Side-chain swaps in a nanobody against a secreted protein

A glutamate on a helix of the target, known here simply as a secreted protein, lies among polar, oily and charged side chains of a nanobody binder. All structures and effects on binding below are a computer model's estimates, presumably reasonable but never measured.

Target sequence: MTTIIKDTFTSGAQVSMEMDKDAEELFVFRYPAGQGCIVSKWPLDSYHMPIAMAHYEECCELERAV

Starting binder: QVQLQESGGGLVQPGGSLRLSCAASGFTLSDYTMYWVRQAPEKGLEWVSTIMRFRGRTYYKDSVKGRFTVSRDNAKNTLYLQMNSLKPEDAAQYYCARDESTYYWVLYRGQGTQVTVSS

Co-folded model of the target and the binder:
């Protein structure tokens, strides 16, 4: 599992986008402060990469607004 | 029910322009990040553009940046793709699409609209 990008927010929340080259999958992990982990998953390819990145950005906007 | 209907495709010469429309029903367009994707014959789906639900930020595939503009009209619940300076490599079936699920992001998309570029 390789981290592509991540951020930590003043609430204590974290959001990361990660890839698993062996499984050929992309993940976005969202850890809202004081809550469990929310996981989203996509195939690792050129079509899904920008879609997963858009989801990463949405998660960051949600956590930034907290 | 959730429905997306694309229109505005057609035949244009190289360097020409088209405006694609995507009428959404069953949901509020501005509540979702929206995408334009395309597929040429015998090729896989290709991402073209994104408009984010937050702040309306837009992103483009490098080969269309500066030529294509994604926008939305919330009053009409309609997404647009303005395509200028069209090239033969832009010929494809174009789809608008919305986020679908939490585990595999399989985008909801409509039937598509055909764009053909030829002299």

Numbering runs sequentially along each chain and follows no antibody scheme. Each mutant is made from the working design, meaning the best so far, and compared with it.

Is binding diminished with proline in place of Trp105, in the binder's CDR3 loop?

Prediction: No, it is about the same. The tryptophan rests against target Ser40, Trp42 and His55, whereas proline makes no lasting contact. That packing seems dispensable, but the swap is not kept.

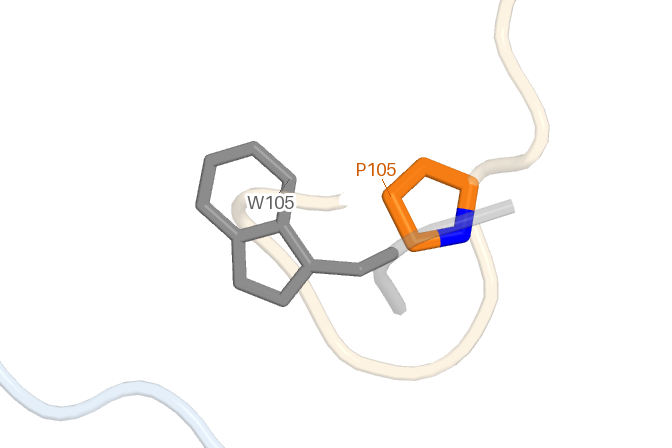
Proline (orange) in place of Trp105 (gray), with no target residue near enough to be drawn in blue. Here and below, any dashes link polar atoms that lie close in one sampled model; only those that persist from model to model count as bonds in the text.

Does tryptophan in place of the binder's Met52, in CDR2, make the association less stable?

Prediction: Yes, far less stable. Methionine fits against target Ala54, Glu57 and Glu58, and the mutant cannot be placed reliably. A rigid double ring is probably too bulky for this spot.

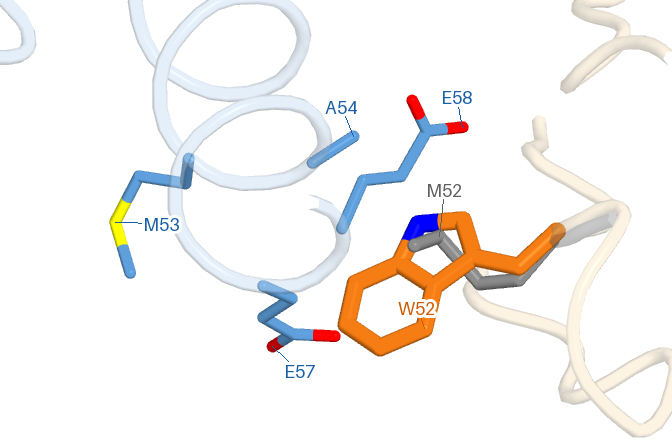
Tryptophan in place of Met52, overlaid on the earlier pose beside target Met53, Ala54, Glu57 and Glu58.

Is arginine in place of the binder's Phe54, in CDR2, an improvement or a regression?

Prediction: A large regression. Phenylalanine lies across target Glu58, Glu61 and Leu62, and arginine yields no trustworthy complex. Although the glutamates might seem to invite a positive charge, their carbon stems and the leucine apparently suit an oily ring.

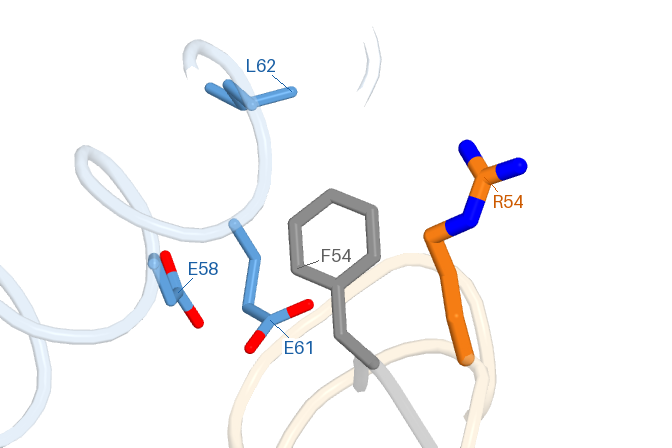
Arginine in place of Phe54, overlaid beside target Glu58, Glu61 and Leu62.

Is binding gained or reduced with leucine in place of the binder's Tyr35, in CDR1?

Prediction: Greatly reduced. Tyrosine covers target Ile51 and Ala54, while the mutant's placement is uncertain. Leucine is hydrophobic too, so the ring's reach or flat shape probably matters.

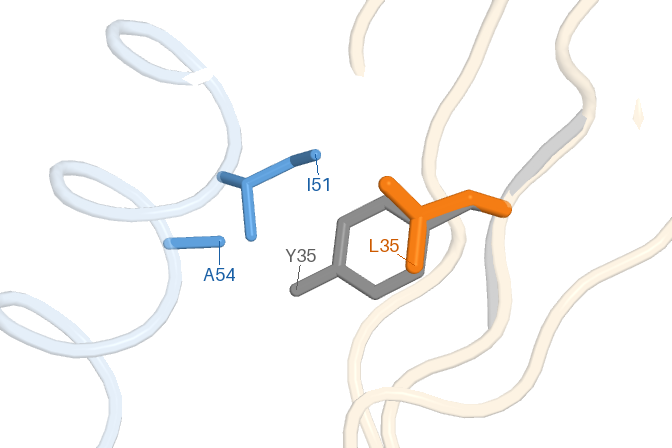
Leucine in place of Tyr35, overlaid beside target Ile51 and Ala54.

Does glycine in place of Arg55, in CDR2, make the nanobody a poorer binder?

Prediction: No, a roughly equivalent one. Arginine forms a salt bridge with target Glu61, and glycine has no steady partner. The bridge may add little because water competes for both charges. The working design retains arginine.

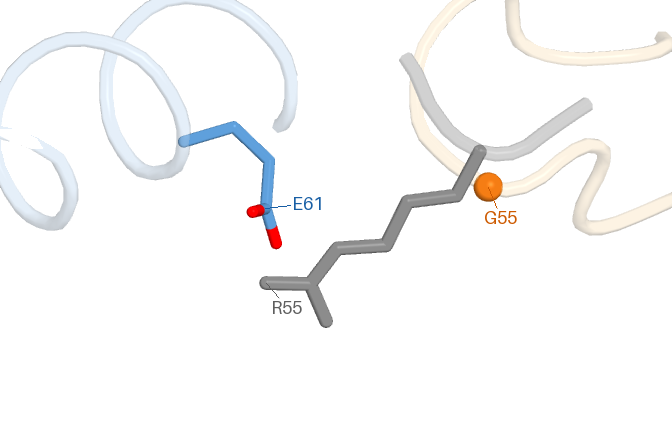
Glycine in place of Arg55, near target Glu61.

With isoleucine in place of the binder's Trp105, is binding tightened or loosened?

Prediction: Much loosened, by the look of it. The tryptophan's packing against target Ser40, Trp42 and His55 gives way to no dependable arrangement. Proline gives up those contacts harmlessly, so the trouble may be how isoleucine, branched near the backbone, shapes the loop.

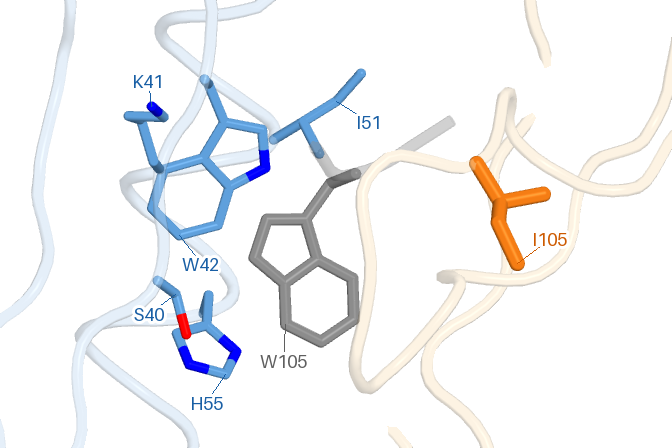
Isoleucine in place of Trp105, overlaid beside target Ser40, Lys41, Trp42, Ile51 and His55.

Is binding diminished with proline in place of the binder's Tyr35?

Prediction: Yes, sharply. The ring that covers target Ile51 and Ala54 is gone, and no credible complex emerges. Proline also lacks a backbone amide hydrogen and may disturb the binder's strand here.

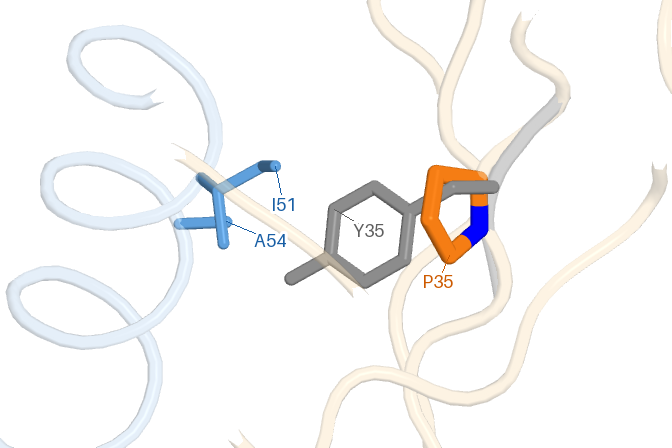
Proline in place of Tyr35, overlaid beside target Ile51 and Ala54.

Does glutamate in place of the binder's Tyr35 make the association less stable?

Prediction: Yes, much less stable. The mutant has no clear position on the target. Where tyrosine meets the target's nonpolar Ile51 and Ala54, glutamate would probably bury a charge while covering less surface.

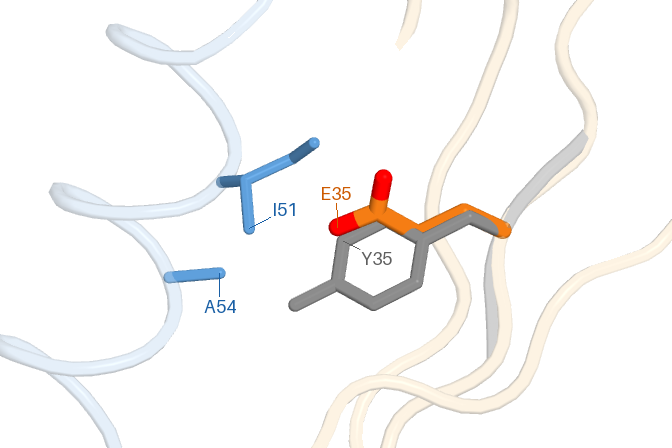
Glutamate in place of Tyr35, overlaid beside target Ile51 and Ala54.

Is histidine in place of the binder's Phe54 an improvement or a regression?

Prediction: A severe regression. The fit against target Glu58, Glu61 and Leu62 is no longer modelled with confidence. Histidine is aromatic but smaller and more polar, which suggests that a ring alone is not enough.

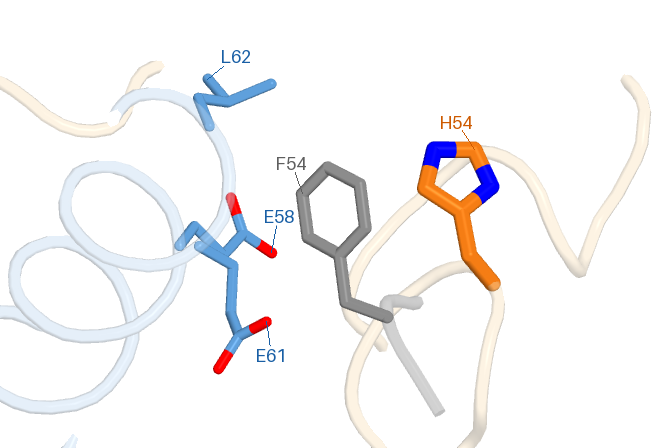
Histidine in place of Phe54, overlaid beside target Glu58, Glu61 and Leu62.

Is binding gained or reduced with phenylalanine in place of the binder's Tyr103, in CDR3?

Prediction: Neither; it is essentially unchanged. Tyrosine only grazes target Lys41, and phenylalanine holds no contact, though binder Arg53 gains packing against target Glu58. The hydroxyl appears unimportant, and the swap is set aside.

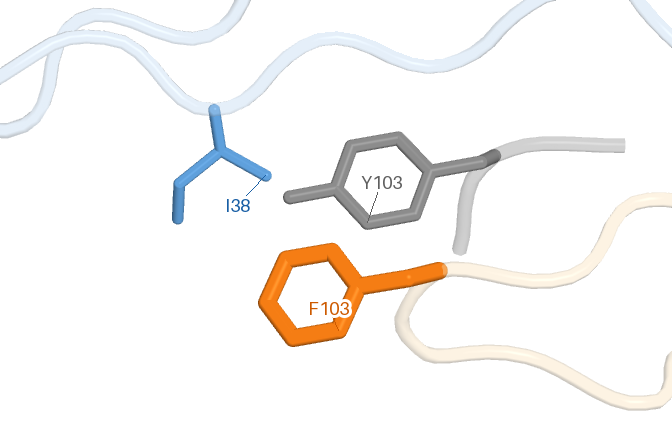
Phenylalanine in place of Tyr103, overlaid near target Ile38.

Does isoleucine in place of Thr50, in CDR2, make the nanobody a poorer binder?

Prediction: Yes, a far poorer one. Threonine just brushes target Ala54, and the mutant finds no convincing fit. So light a contact hardly explains the loss, although a larger side chain may crowd its neighbours.

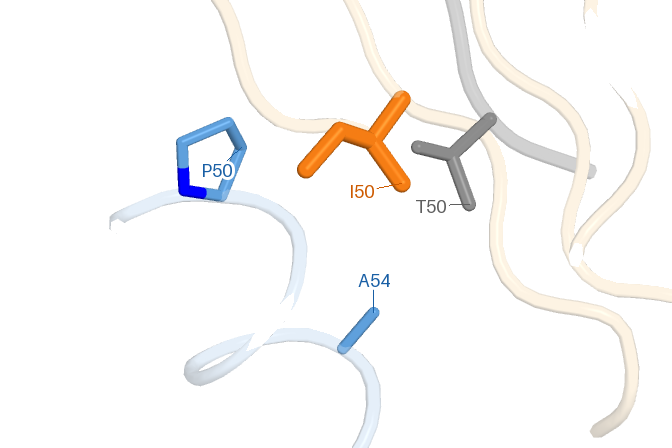
Isoleucine in place of Thr50, near target Pro50 and Ala54.

With asparagine in place of the binder's Tyr104, in CDR3, is binding tightened or loosened?

Prediction: Seemingly neither. Tyrosine hydrogen-bonds to target Glu25 and leans on Lys41 and Trp42. Asparagine instead nestles against target Ser40 and Trp42, with a hydrogen bond to the first and a backbone hydrogen bond to the second. The exchange looks even, and tyrosine stays.

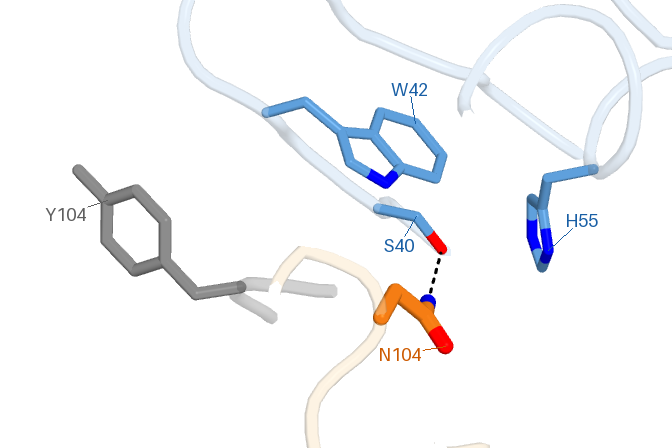
Asparagine in place of Tyr104, overlaid near target Ser40, Trp42 and His55.

Is binding diminished with glutamate in place of the binder's Val106, in CDR3?

Prediction: No, it is enhanced. Neither residue has a steady contact with the target, so direct contacts do not explain the gain. Glutamate may favor a different loop shape. This mutant becomes the working design.

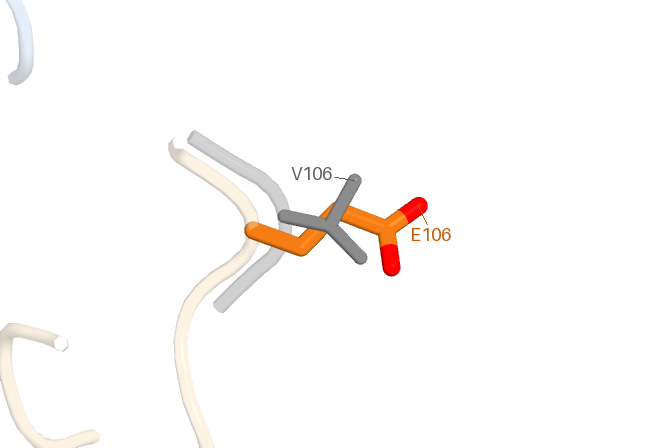
Glutamate in place of Val106, with no target residue near enough to be drawn.

With Glu106 present, does arginine in place of the binder's Phe54 make the association less stable?

Prediction: Yes, far less stable. Without the phenyl ring against target Glu58, Glu61 and Leu62, the binder again cannot be placed with confidence. The preference for a nonpolar face seems to persist.

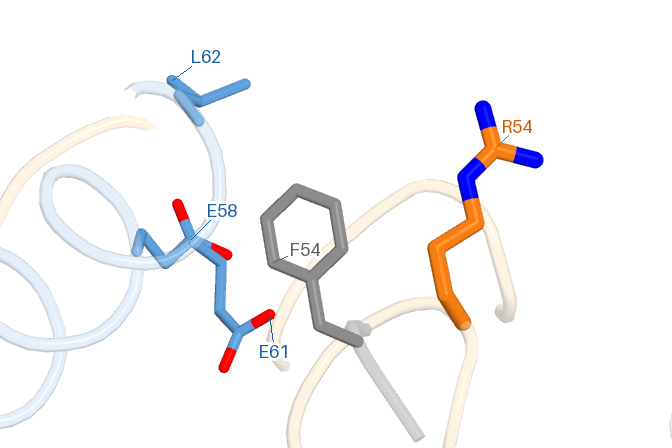
Arginine in place of Phe54, overlaid beside target Glu58, Glu61 and Leu62.

Is arginine in place of the binder's Met52 an improvement or a regression?

Prediction: A large regression. Methionine's fit against target Ala54, Glu57 and Glu58 is replaced by no reliable arrangement. Like tryptophan, arginine is larger than methionine, and crowding may outweigh any attraction to the glutamates.

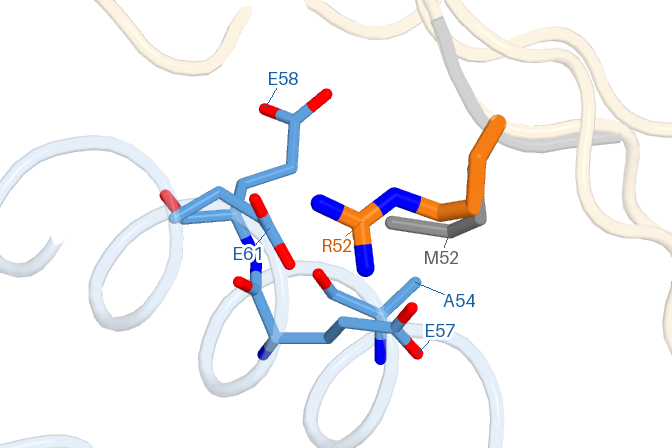
Arginine in place of Met52, overlaid beside target Ala54, Glu57, Glu58 and Glu61.

With Glu106 present, is binding gained or reduced by proline in place of the binder's Trp105?

Prediction: Gained. Here tryptophan presses against target Ser40, Lys41 and Trp42, while proline only skims Trp42, Pro43 and His48. Lighter contact does not account for the gain, but proline may stiffen the loop in a shape that helps alongside Glu106. The swap is kept.

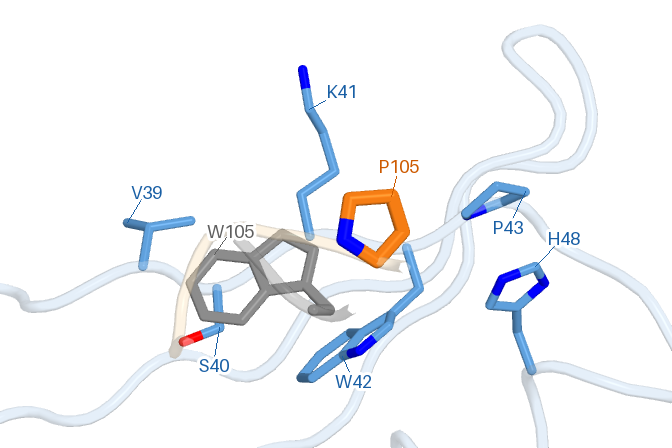
Proline in place of Trp105, near target Val39, Ser40, Lys41, Trp42, Pro43 and His48.

The best design overall carries Pro105 and Glu106: QVQLQESGGGLVQPGGSLRLSCAASGFTLSDYTMYWVRQAPEKGLEWVSTIMRFRGRTYYKDSVKGRFTVSRDNAKNTLYLQMNSLKPEDAAQYYCARDESTYYPELYRGQGTQVTVSS

It is predicted to bind far better than the starting design, with moderate confidence in the modelled interface.

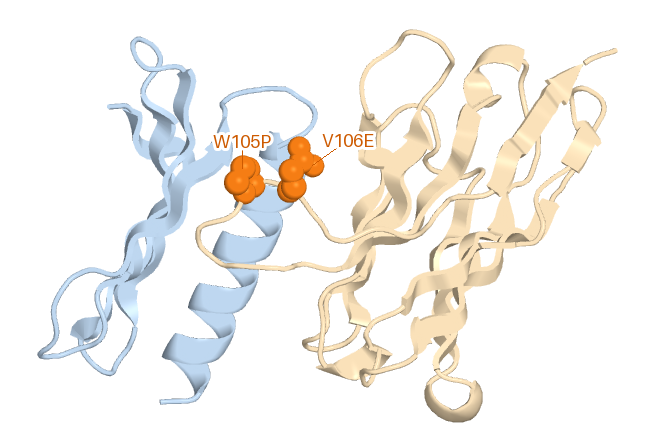
The final complex, with the target pale blue, the binder pale orange, and binder Pro105 and Glu106 as orange spheres.

The predictions favor close, largely nonpolar packing along the target's helical face. The binder does best with tyrosine at 35 over target Ile51 and Ala54, slender methionine at 52, oily phenylalanine at 54 and small threonine at 50. Every swap tried at these positions is heavily penalized, so avoid extra bulk at 50 or 52, polar residues at 54 and loss of the ring at 35. Nearby target glutamates are not reason enough to introduce arginine.

Around this core, binder Val37 and Leu45 meet target Tyr47, binder Trp47 meets target Pro50, and binder Leu107 meets target Ile51. The target's Glu57, Glu58 and Glu61 take hydrogen bonds or salt bridges from binder Thr33, Arg53, Arg57 and Tyr59, and target Ser40 shares a backbone hydrogen bond with binder Thr102. No swap tests these binder positions, while the salt bridge from binder Arg55 appears optional.

In CDR3, positions 103 and 104 tolerate the swaps tried, and loop shape seems to count for more than extensive contact. The predictions favor proline at 105 together with glutamate at 106, and warn against isoleucine at 105.